# Nanobody variants against an Exiguobacterium DUF4304 domain-containing protein

Target sequence: MRSIRFLYIFELNDVKENLMLSQQRKDMITILKREVVPYLRSQQFQGSFPHFRRLQSDQIDLITFQFNRHGGSFIIELAQASAAGFQTYWGEQITPQKMTAHDVDVDARRRLGSHSSYEDGIWFSYESAQSEQDYIRVAQQVIASFEQDVSHGAKK

Starting nanobody, numbered sequentially: EVQLVESGGGLVQPGGSLTLSCAASGSSFRAPSMAWYRQAPGKKRELVAEIQYYGFTYYMDSVKGRFTISRDNAKNSVYLQMNSLRAEDTAVYYCAAIKYYDYDAYETHWGQGTLVTVSS

In silico complex, binder last:
């Protein structure tokens, strides 16, 4: 049984470090929730930050915000999966309502701003942000990038 | 479940080079990020270098220009090329696989470590 004992013995300091959230990241998330999430909802995405789902007839469009663990930036993972559900590579069944882009194999995801799983995408930087307006500008860049995206955008 | 096996450690003179290798195995290699950490006796384990699945890299300041991290996704392997080695690089080097499961939450899987000794 790897999960609990392994995490307890090896991961106490790593877990605390991984769960720490800088004030700048908190400010960025606040603005993303205020400015970007309503846009995603207008495009029929459901869920809550950082994971969103849009059910199509036979597939689910998945969006997950992933912050740089070294701070100052984030990316947006995109994926599509079967509407019938998904079995993870470790054997867990995940229902369409609970699925996230992180549940899809990393080589089958792509990042907003790329066309394939083999490209880096846009790193949205808030490292130099000093005012609310700076964070809003980043959120506007996110929306503009979604509007241009062929699978998760609104162009149709 | 991920299993990580490091190799390539050893004794080397200052100014020398070593290549560390880490092979990931288990049910599947799903780490969006892999890293090398090191721990010298009596010191805290510290991040040396990190590489993401797409190739983006990070290095601690003291190794920039001397160490190069790389990964081969087809072989589920990560490497650390260490050049211009110094006595202060002496440590046990640990391979790590980092799995994200929320916007700021991580799970770190560690290898067993490989000893690098730099001595004249």
């Amino acid at each position: 049984m790897r999960s609990i004992r392994f995490l307890y013995i090896f991961e106490l300091n790593d877990v605390k470090e991984n769960l720490m959230l800088s004030q700048q990241r908190k400010d960025m998330i606040t603005i993303l929730k205020r400015e970007v999430v309503p846009y995603l909802r207008s495009q029929q995405f459901q869920g809550s930050f950082p994971h969103f789902r849009r059910l199509q007839s036979d597939q689910i469009d998945l969006i997950t915000f992933q912050f740089n663990r070294h701070g100052g930036s984030f990316i947006i993972e995109l994926a599509q999966a079967s509407a019938a559900g998904f079995q993870t590579y470790w054997g867990e069944q995940i229902t369409p309502q609970k699925m996230t882009a992180h549940d899809v194999d990393v080589d089958a995801r792509r990042r907003l701003g790329s066309h394939s799983s083999y490209e880096d995408g846009i790193w949205f930087s808030y490292e130099s942000a000093q005012s609310e307006q700076d964070y809003i500008r980043v959120a506007q860049q996110v929306i503009a990038s979604f509007e241009q995206d062929v699978s998760h955008g609104a162009k149709k | 479940e991920v299993q990580l096996v490091e190799s390539g450690g050893g004794l080397v003179q200052p100014g020398g080079s070593l290549t560390l290798s880490c092979a990931a195995s288990g049910s599947s290699f799903r780490a969006p990020s892999m890293a090398w950490y090191r721990q010298a006796p009596g010191k805290k384990r510290e991040l040396v270098a990190e590489i993401q699945y797409y190739g983006f890299t990070y290095y601690m300041d003291s190794v920039k220009g001397r160490f190069t991290i790389s990964r081969d996704n087809a072989k589920n392997s990560v490497y650390l090329q260490m050049n211009s080695l110094r006595a202060e690089d002496t440590a046990v080097y640990y391979c790590a696989a980092i799995k994200y499961y929320d916007y700021d939450a991580y799970e770190t899987h560690w290898g067993q470590g490989t000893l690098v000794t730099v001595s004249s």

All structures, and every gain, loss or unchanged outcome, were computed rather than measured.

## Trial 1: glutamine in place of Tyr58, tyrosine in place of Asp102

The binder's Tyr58 rested on target His70, while Asp102 grazed target Pro50, His51, Gln66 and His102. The replacements were predicted to weaken binding. No reliable pose emerged to explain why, and the starting design remained the parent sequence.

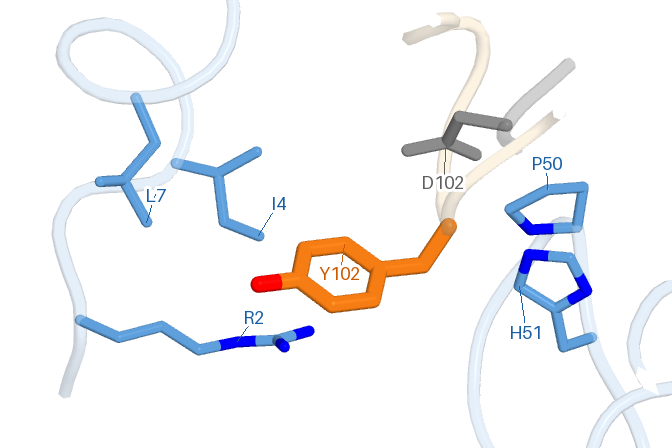
Tyrosine (orange) in place of Asp102 (gray), with target residues including Pro50 and His51 in blue. Each close-up shows one of several predicted models, with close polar atoms joined by dashes; a bond that most other predictions lack is treated as absent in the text.

## Trial 2: leucine in place of both Asp102 and His109

Both CDR3 residues made only glancing contact, Asp102 around target His51 and His109 with target Arg2. The variant was predicted to bind worse, and its placement was too uncertain to interpret.

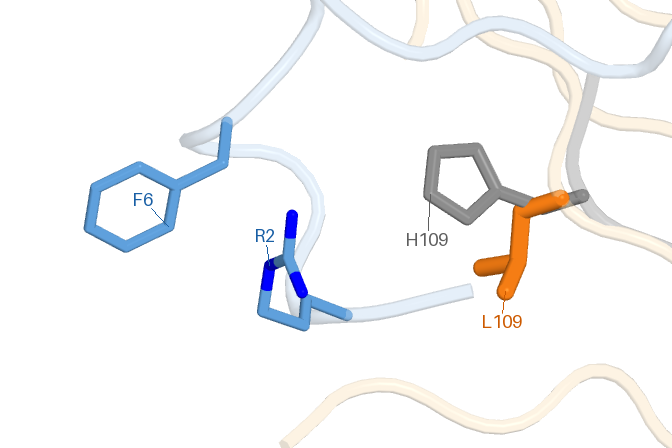
Leucine in place of His109, with target Arg2 and Phe6.

## Trial 3: glycine in place of Ser28, serine in place of Ala105

Ser28 brushed target Tyr89, and Ala105 brushed target Asn18. The pair was predicted to be tolerated, with little change, and was not kept. Gly28 stayed marginal and Ser105 had no steady partner, suggesting that neither original side chain contributed much.

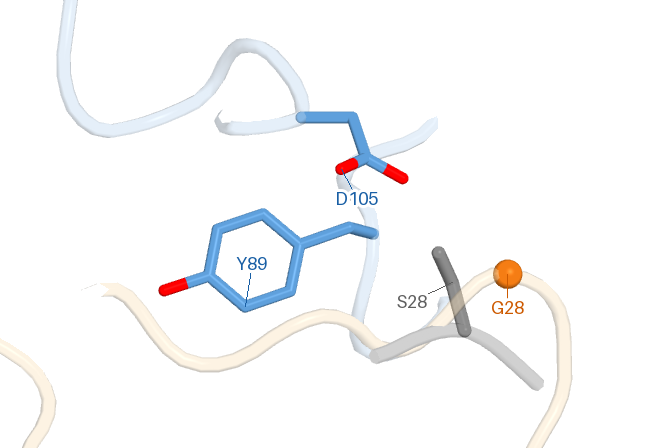
Glycine in place of Ser28 near target Tyr89 and Asp105, with the old binder overlaid on the new pose.

## Trial 4: leucine in place of Tyr53, aspartate in place of Thr108

Tyr53 in CDR2 lay against target Val106 and Asp107; Thr108 skimmed target Asp14. Together the replacements were predicted to be harmful. Without a dependable pose, the cause stayed open.

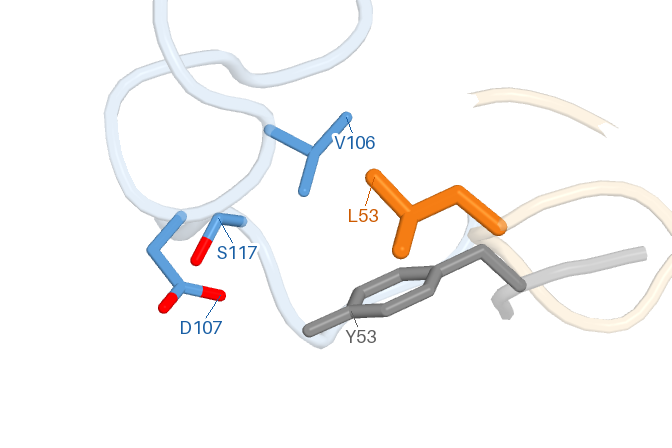
Leucine in place of Tyr53, with target Val106, Asp107 and Ser117.

## Trial 5: tryptophan in place of Tyr58, aspartate in place of Thr108

Tyr58 leaned on target His70, and Thr108 scarcely reached target Asp14. This combination was predicted to strengthen binding and became the parent sequence. In a shifted pose, Trp58 still met His70, Asp108 had no steady partner, and Asp102 hydrogen-bonded to target His51. The broader indole may have covered the histidine better, though its effect was not isolated.

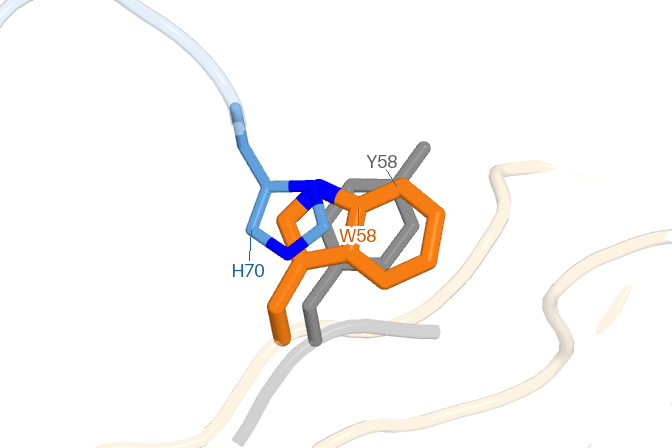
Tryptophan in place of Tyr58, with target His70.

## Trial 6: aspartate in place of Glu50, tryptophan in place of Tyr103

Glu50 formed a salt bridge with target Arg69 and a hydrogen bond with His70. Tyr103 nestled among target Arg25, Ile29, Phe49, Pro50 and Phe67. The variant was predicted to bind far worse and had no reliable pose. Aspartate may have been too short, or tryptophan too bulky.

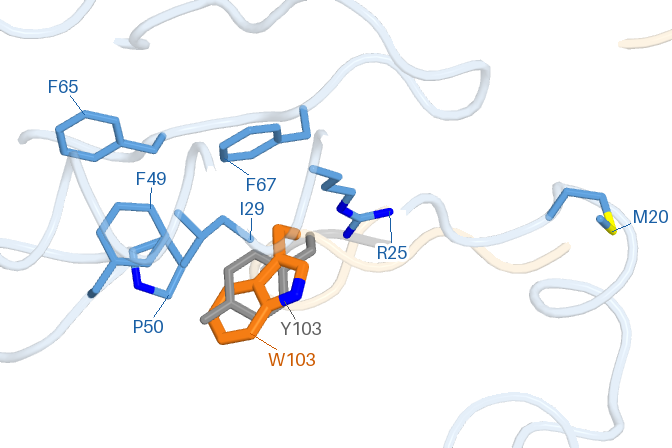
Tryptophan in place of Tyr103, with target Ile29, Phe49, Pro50 and Phe67.

## Trial 7: leucine in place of Tyr53, serine in place of Phe56

Tyr53 covered target Val106 and Asp107, and Phe56 met target Trp123. Replacing both was predicted to be very damaging. No trustworthy pose resulted, perhaps because CDR2 lost substantial aromatic surface.

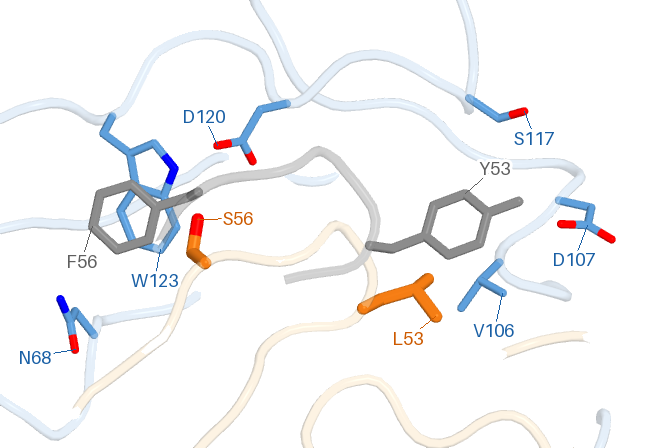
Leucine in place of Tyr53 and serine in place of Phe56, with target Val106, Asp107 and Trp123.

## Trial 8: aspartate in place of Pro32, asparagine in place of Phe56

Pro32 in CDR1 grazed target Val106 and Arg109, while Phe56 rested on target Trp123. The pair was predicted to be advantageous and was carried forward. Asp32 formed a salt bridge with Arg109, and Asn56 kept the Trp123 contact. The new charge pairing plausibly contributed.

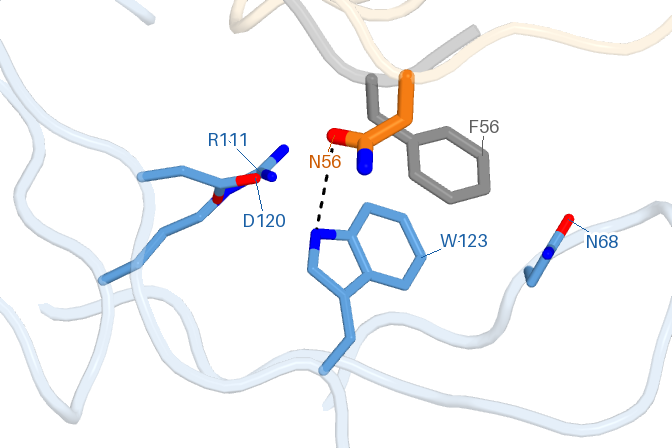
Asparagine in place of Phe56, with target Asn68, Arg111, Asp120 and Trp123.

## Trial 9: leucine in place of Tyr53, valine in place of Tyr103

Tyr53 touched target Val106 and Asp107; Tyr103 sat against target Ile29, Phe49, Pro50 and Phe67. Binding was predicted to weaken. As the pose moved, Leu53 retained only Val106, and Val103 only Phe49 and Pro50. The smaller side chains apparently could not span these surfaces.

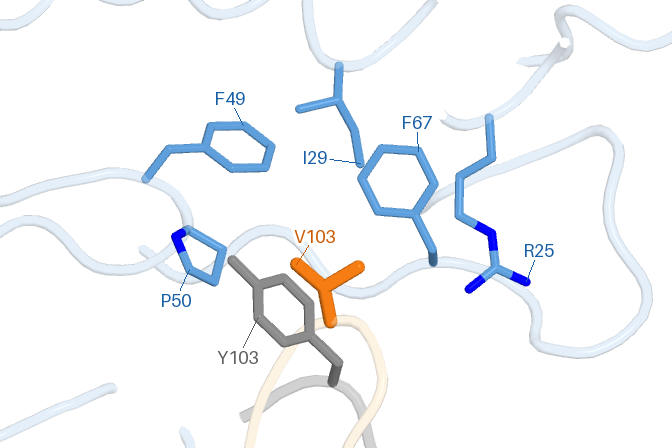
Valine in place of Tyr103, with target Ile29, Phe49, Pro50 and Phe67.

## Trial 10: threonine in place of Asn56, tyrosine in place of Trp58

Asn56 contacted target Trp123, and Trp58 contacted target His70. The variant was predicted to bind much worse than the parent sequence. Tyr58 still met His70, but Thr56 only skimmed Trp123, and the shifted binder lost its Glu107 salt bridge to target Arg69. Looser CDR2 packing was a possible cause.

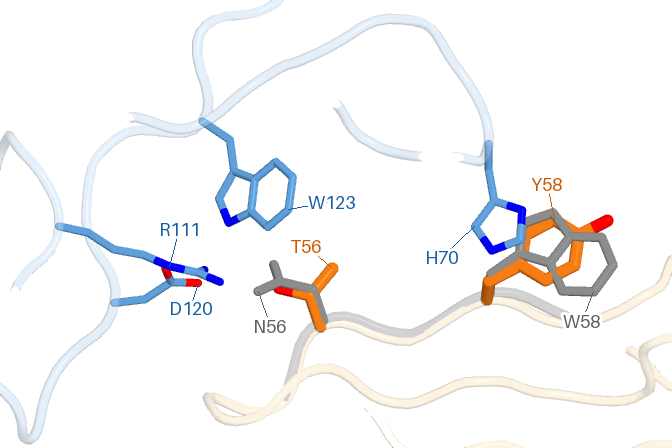
Threonine in place of Asn56 and tyrosine in place of Trp58, with target His70 and Trp123.

## Trial 11: aspartate in place of Gln52, threonine in place of Asp108

Gln52 lay against target Trp123, whereas Asp108 had no lasting contact. The replacements were predicted to be helpful and entered the parent sequence. In a shifted pose, Asp52 formed a salt bridge with target Arg111, and Asn56 traded Trp123 for a hydrogen bond to target Asp120. Thr108 remained unengaged, making the salt bridge the likelier contributor.

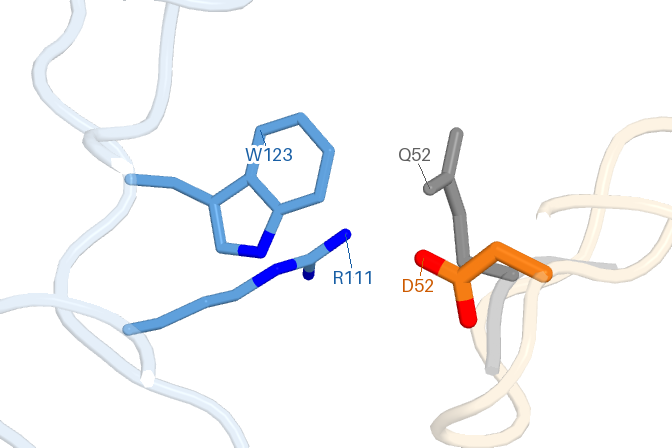
Aspartate in place of Gln52, with target Arg111 and Trp123.

## Trial 12: asparagine in place of Trp58, glutamine in place of Asp104

Trp58 covered target His70, and Asp104 brushed target Arg25. The pair was predicted to weaken binding greatly. Gln104 hydrogen-bonded to Arg25, but Asn58 hardly reached His70, suggesting that lost ring packing outweighed the new bond.

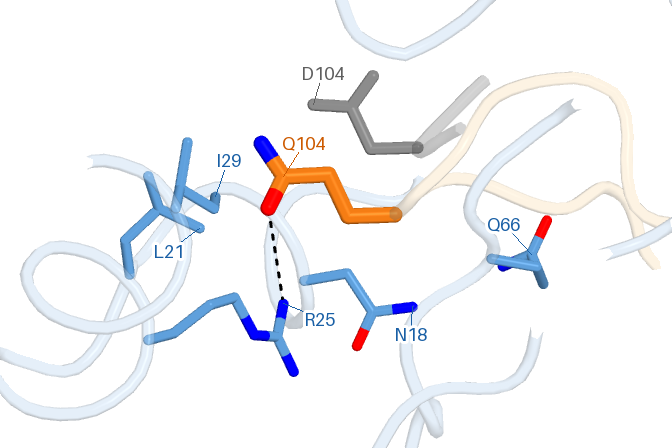
Glutamine in place of Asp104, with target Leu21, Arg25 and Gln66.

## Trial 13: histidine in place of Glu50, glycine in place of Asp52

Glu50 paired with target Arg69 and hydrogen-bonded to His70; Asp52 paired with target Arg111. Removing both acids was predicted to be severely damaging. The binder could not be placed reliably, possibly because both salt bridges depended on these charges.

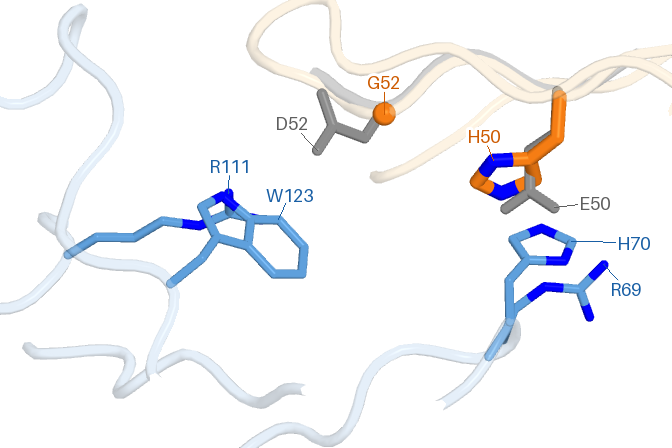
Histidine in place of Glu50 and glycine in place of Asp52, overlaid on the earlier pose with target Arg69, His70 and Arg111.

## Trial 14: tyrosine in place of Asp52, arginine in place of Asn56

Asp52 bridged to target Arg111, and Asn56 hydrogen-bonded to target Asp120. This variant was predicted to bind worse. After a shift, both new residues lay on target Trp123, and Tyr52 hydrogen-bonded to target Asn68. These contacts seemingly did not make up for the original polar pairings.

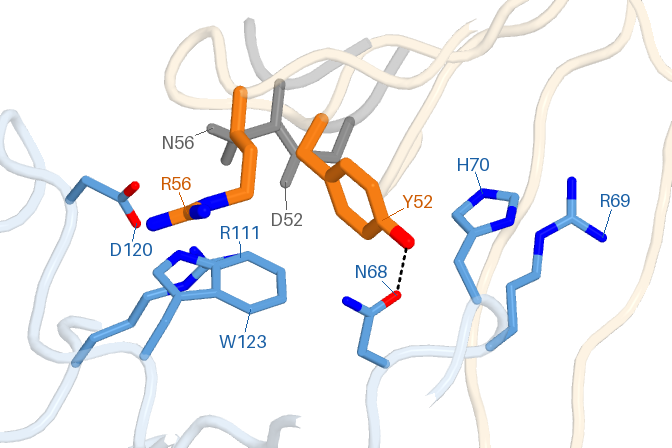
Tyrosine in place of Asp52 and arginine in place of Asn56, with target Asn68, Arg111, Asp120 and Trp123.

## Trial 15: tryptophan in place of both Asn56 and Ile98

Asn56 hydrogen-bonded to target Asp120, while Ile98 grazed target Arg69. The replacements were predicted to be very harmful. Trp56 spread over target Asn68, His70 and Trp123, and Trp98 met Arg69, but Tyr103 lost target Ile29 and Phe67. The added bulk may have unseated CDR3.

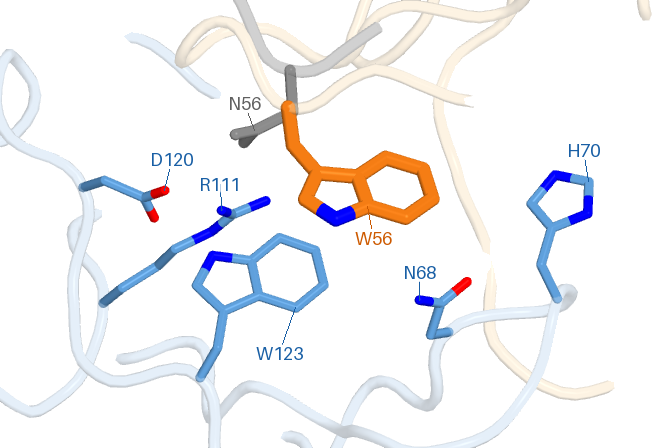
Tryptophan in place of Asn56, with target Asn68, His70, Asp120 and Trp123.

## Trial 16: threonine in place of Asp52, serine in place of Tyr100

Asp52 paired with target Arg111; Tyr100 pressed against target Gln66, Arg69 and His102. Much weaker binding was predicted. The pose moved, leaving Thr52 without a steady partner, while Ser100 hydrogen-bonded to Gln66 and touched His102. Losing the charge, the ring or both probably mattered.

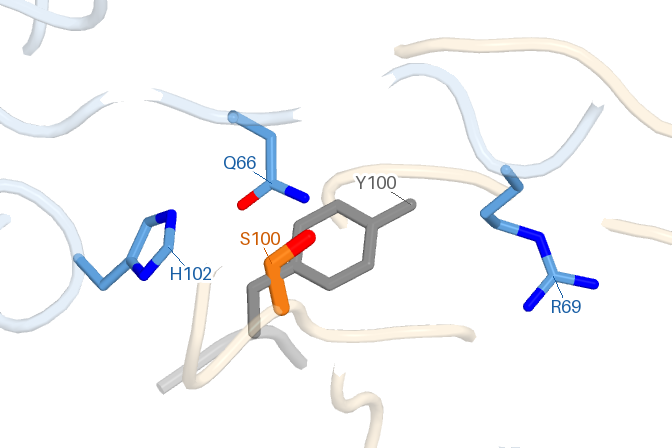
Serine in place of Tyr100, with target Gln66, Arg69 and His102.

## Trial 17: arginine in place of Tyr53, glutamine in place of Tyr106

Tyr53 rested on target Val106 and Asp107, and Tyr106 lay along target Arg69, hydrogen-bonding to it. The pair was predicted to be damaging. Gln106 preserved both interactions, but Arg53 kept only Val106, forming no salt bridge with Asp107. A pose shift that drew Tyr100 off target Arg69 and His102 may have contributed.

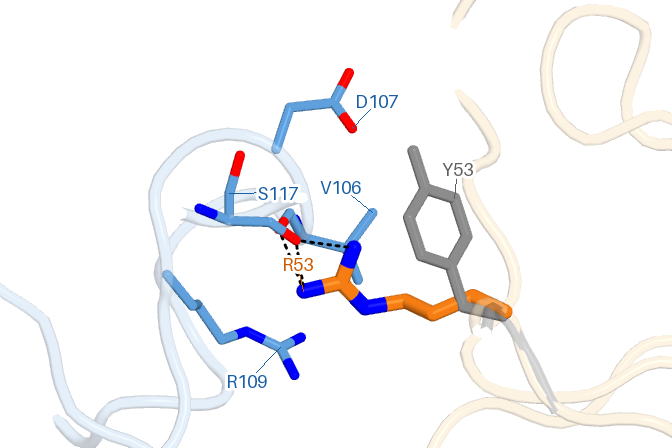
Arginine in place of Tyr53 near target Val106 and Asp107, with the old binder overlaid on the new pose.

## Trial 18: leucine in place of Asp32, lysine in place of Tyr101

Asp32 bridged to target Arg109, and Tyr101 skimmed target His51 and His102. The variant was predicted to bind worse. Neither new residue held a contact, and the shifted pose also separated Asp52 from target Arg111. The lost salt bridges were a likely cause.

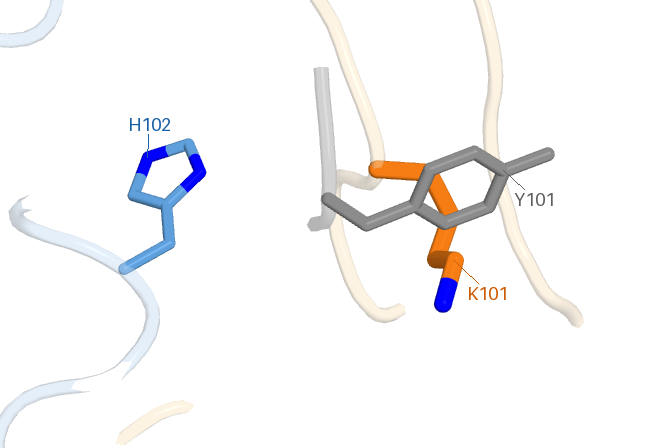
Lysine in place of Tyr101, with target His102.

## The resulting design and the target's preferences

The best design came from trial 11 and was predicted to bind far better than the start. It carried aspartate in place of both Pro32 and Gln52, asparagine in place of Phe56, and tryptophan in place of Tyr58.

Final sequence: EVQLVESGGGLVQPGGSLTLSCAASGSSFRADSMAWYRQAPGKKRELVAEIDYYGNTWYMDSVKGRFTISRDNAKNSVYLQMNSLRAEDTAVYYCAAIKYYDYDAYETHWGQGTLVTVSS

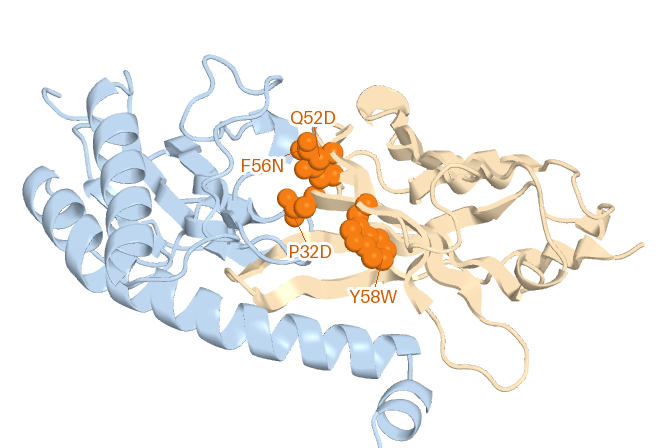
The final complex, with the target pale blue, the binder pale orange and the replaced side chains as orange spheres.

The predictions favored binder acids facing the target's arginines: Asp32 for Arg109, Glu50 for Arg69 and Asp52 for Arg111. Around these they favored binder aromatics, with Trp58 on target His70, Tyr53 on Val106 and Asp107, Tyr100 on Gln66, Arg69 and His102, and Tyr103 on the hydrophobic Ile29, Pro50 and Phe67. At binder position 56 they favored asparagine, a compact hydrogen-bond partner for target Asp120.

They disfavored variants that removed those acids, replaced those rings with smaller or nonaromatic side chains, or put tryptophan at 56, 98 or 103. Because replacements came in pairs, each preference at a single position remained an inference.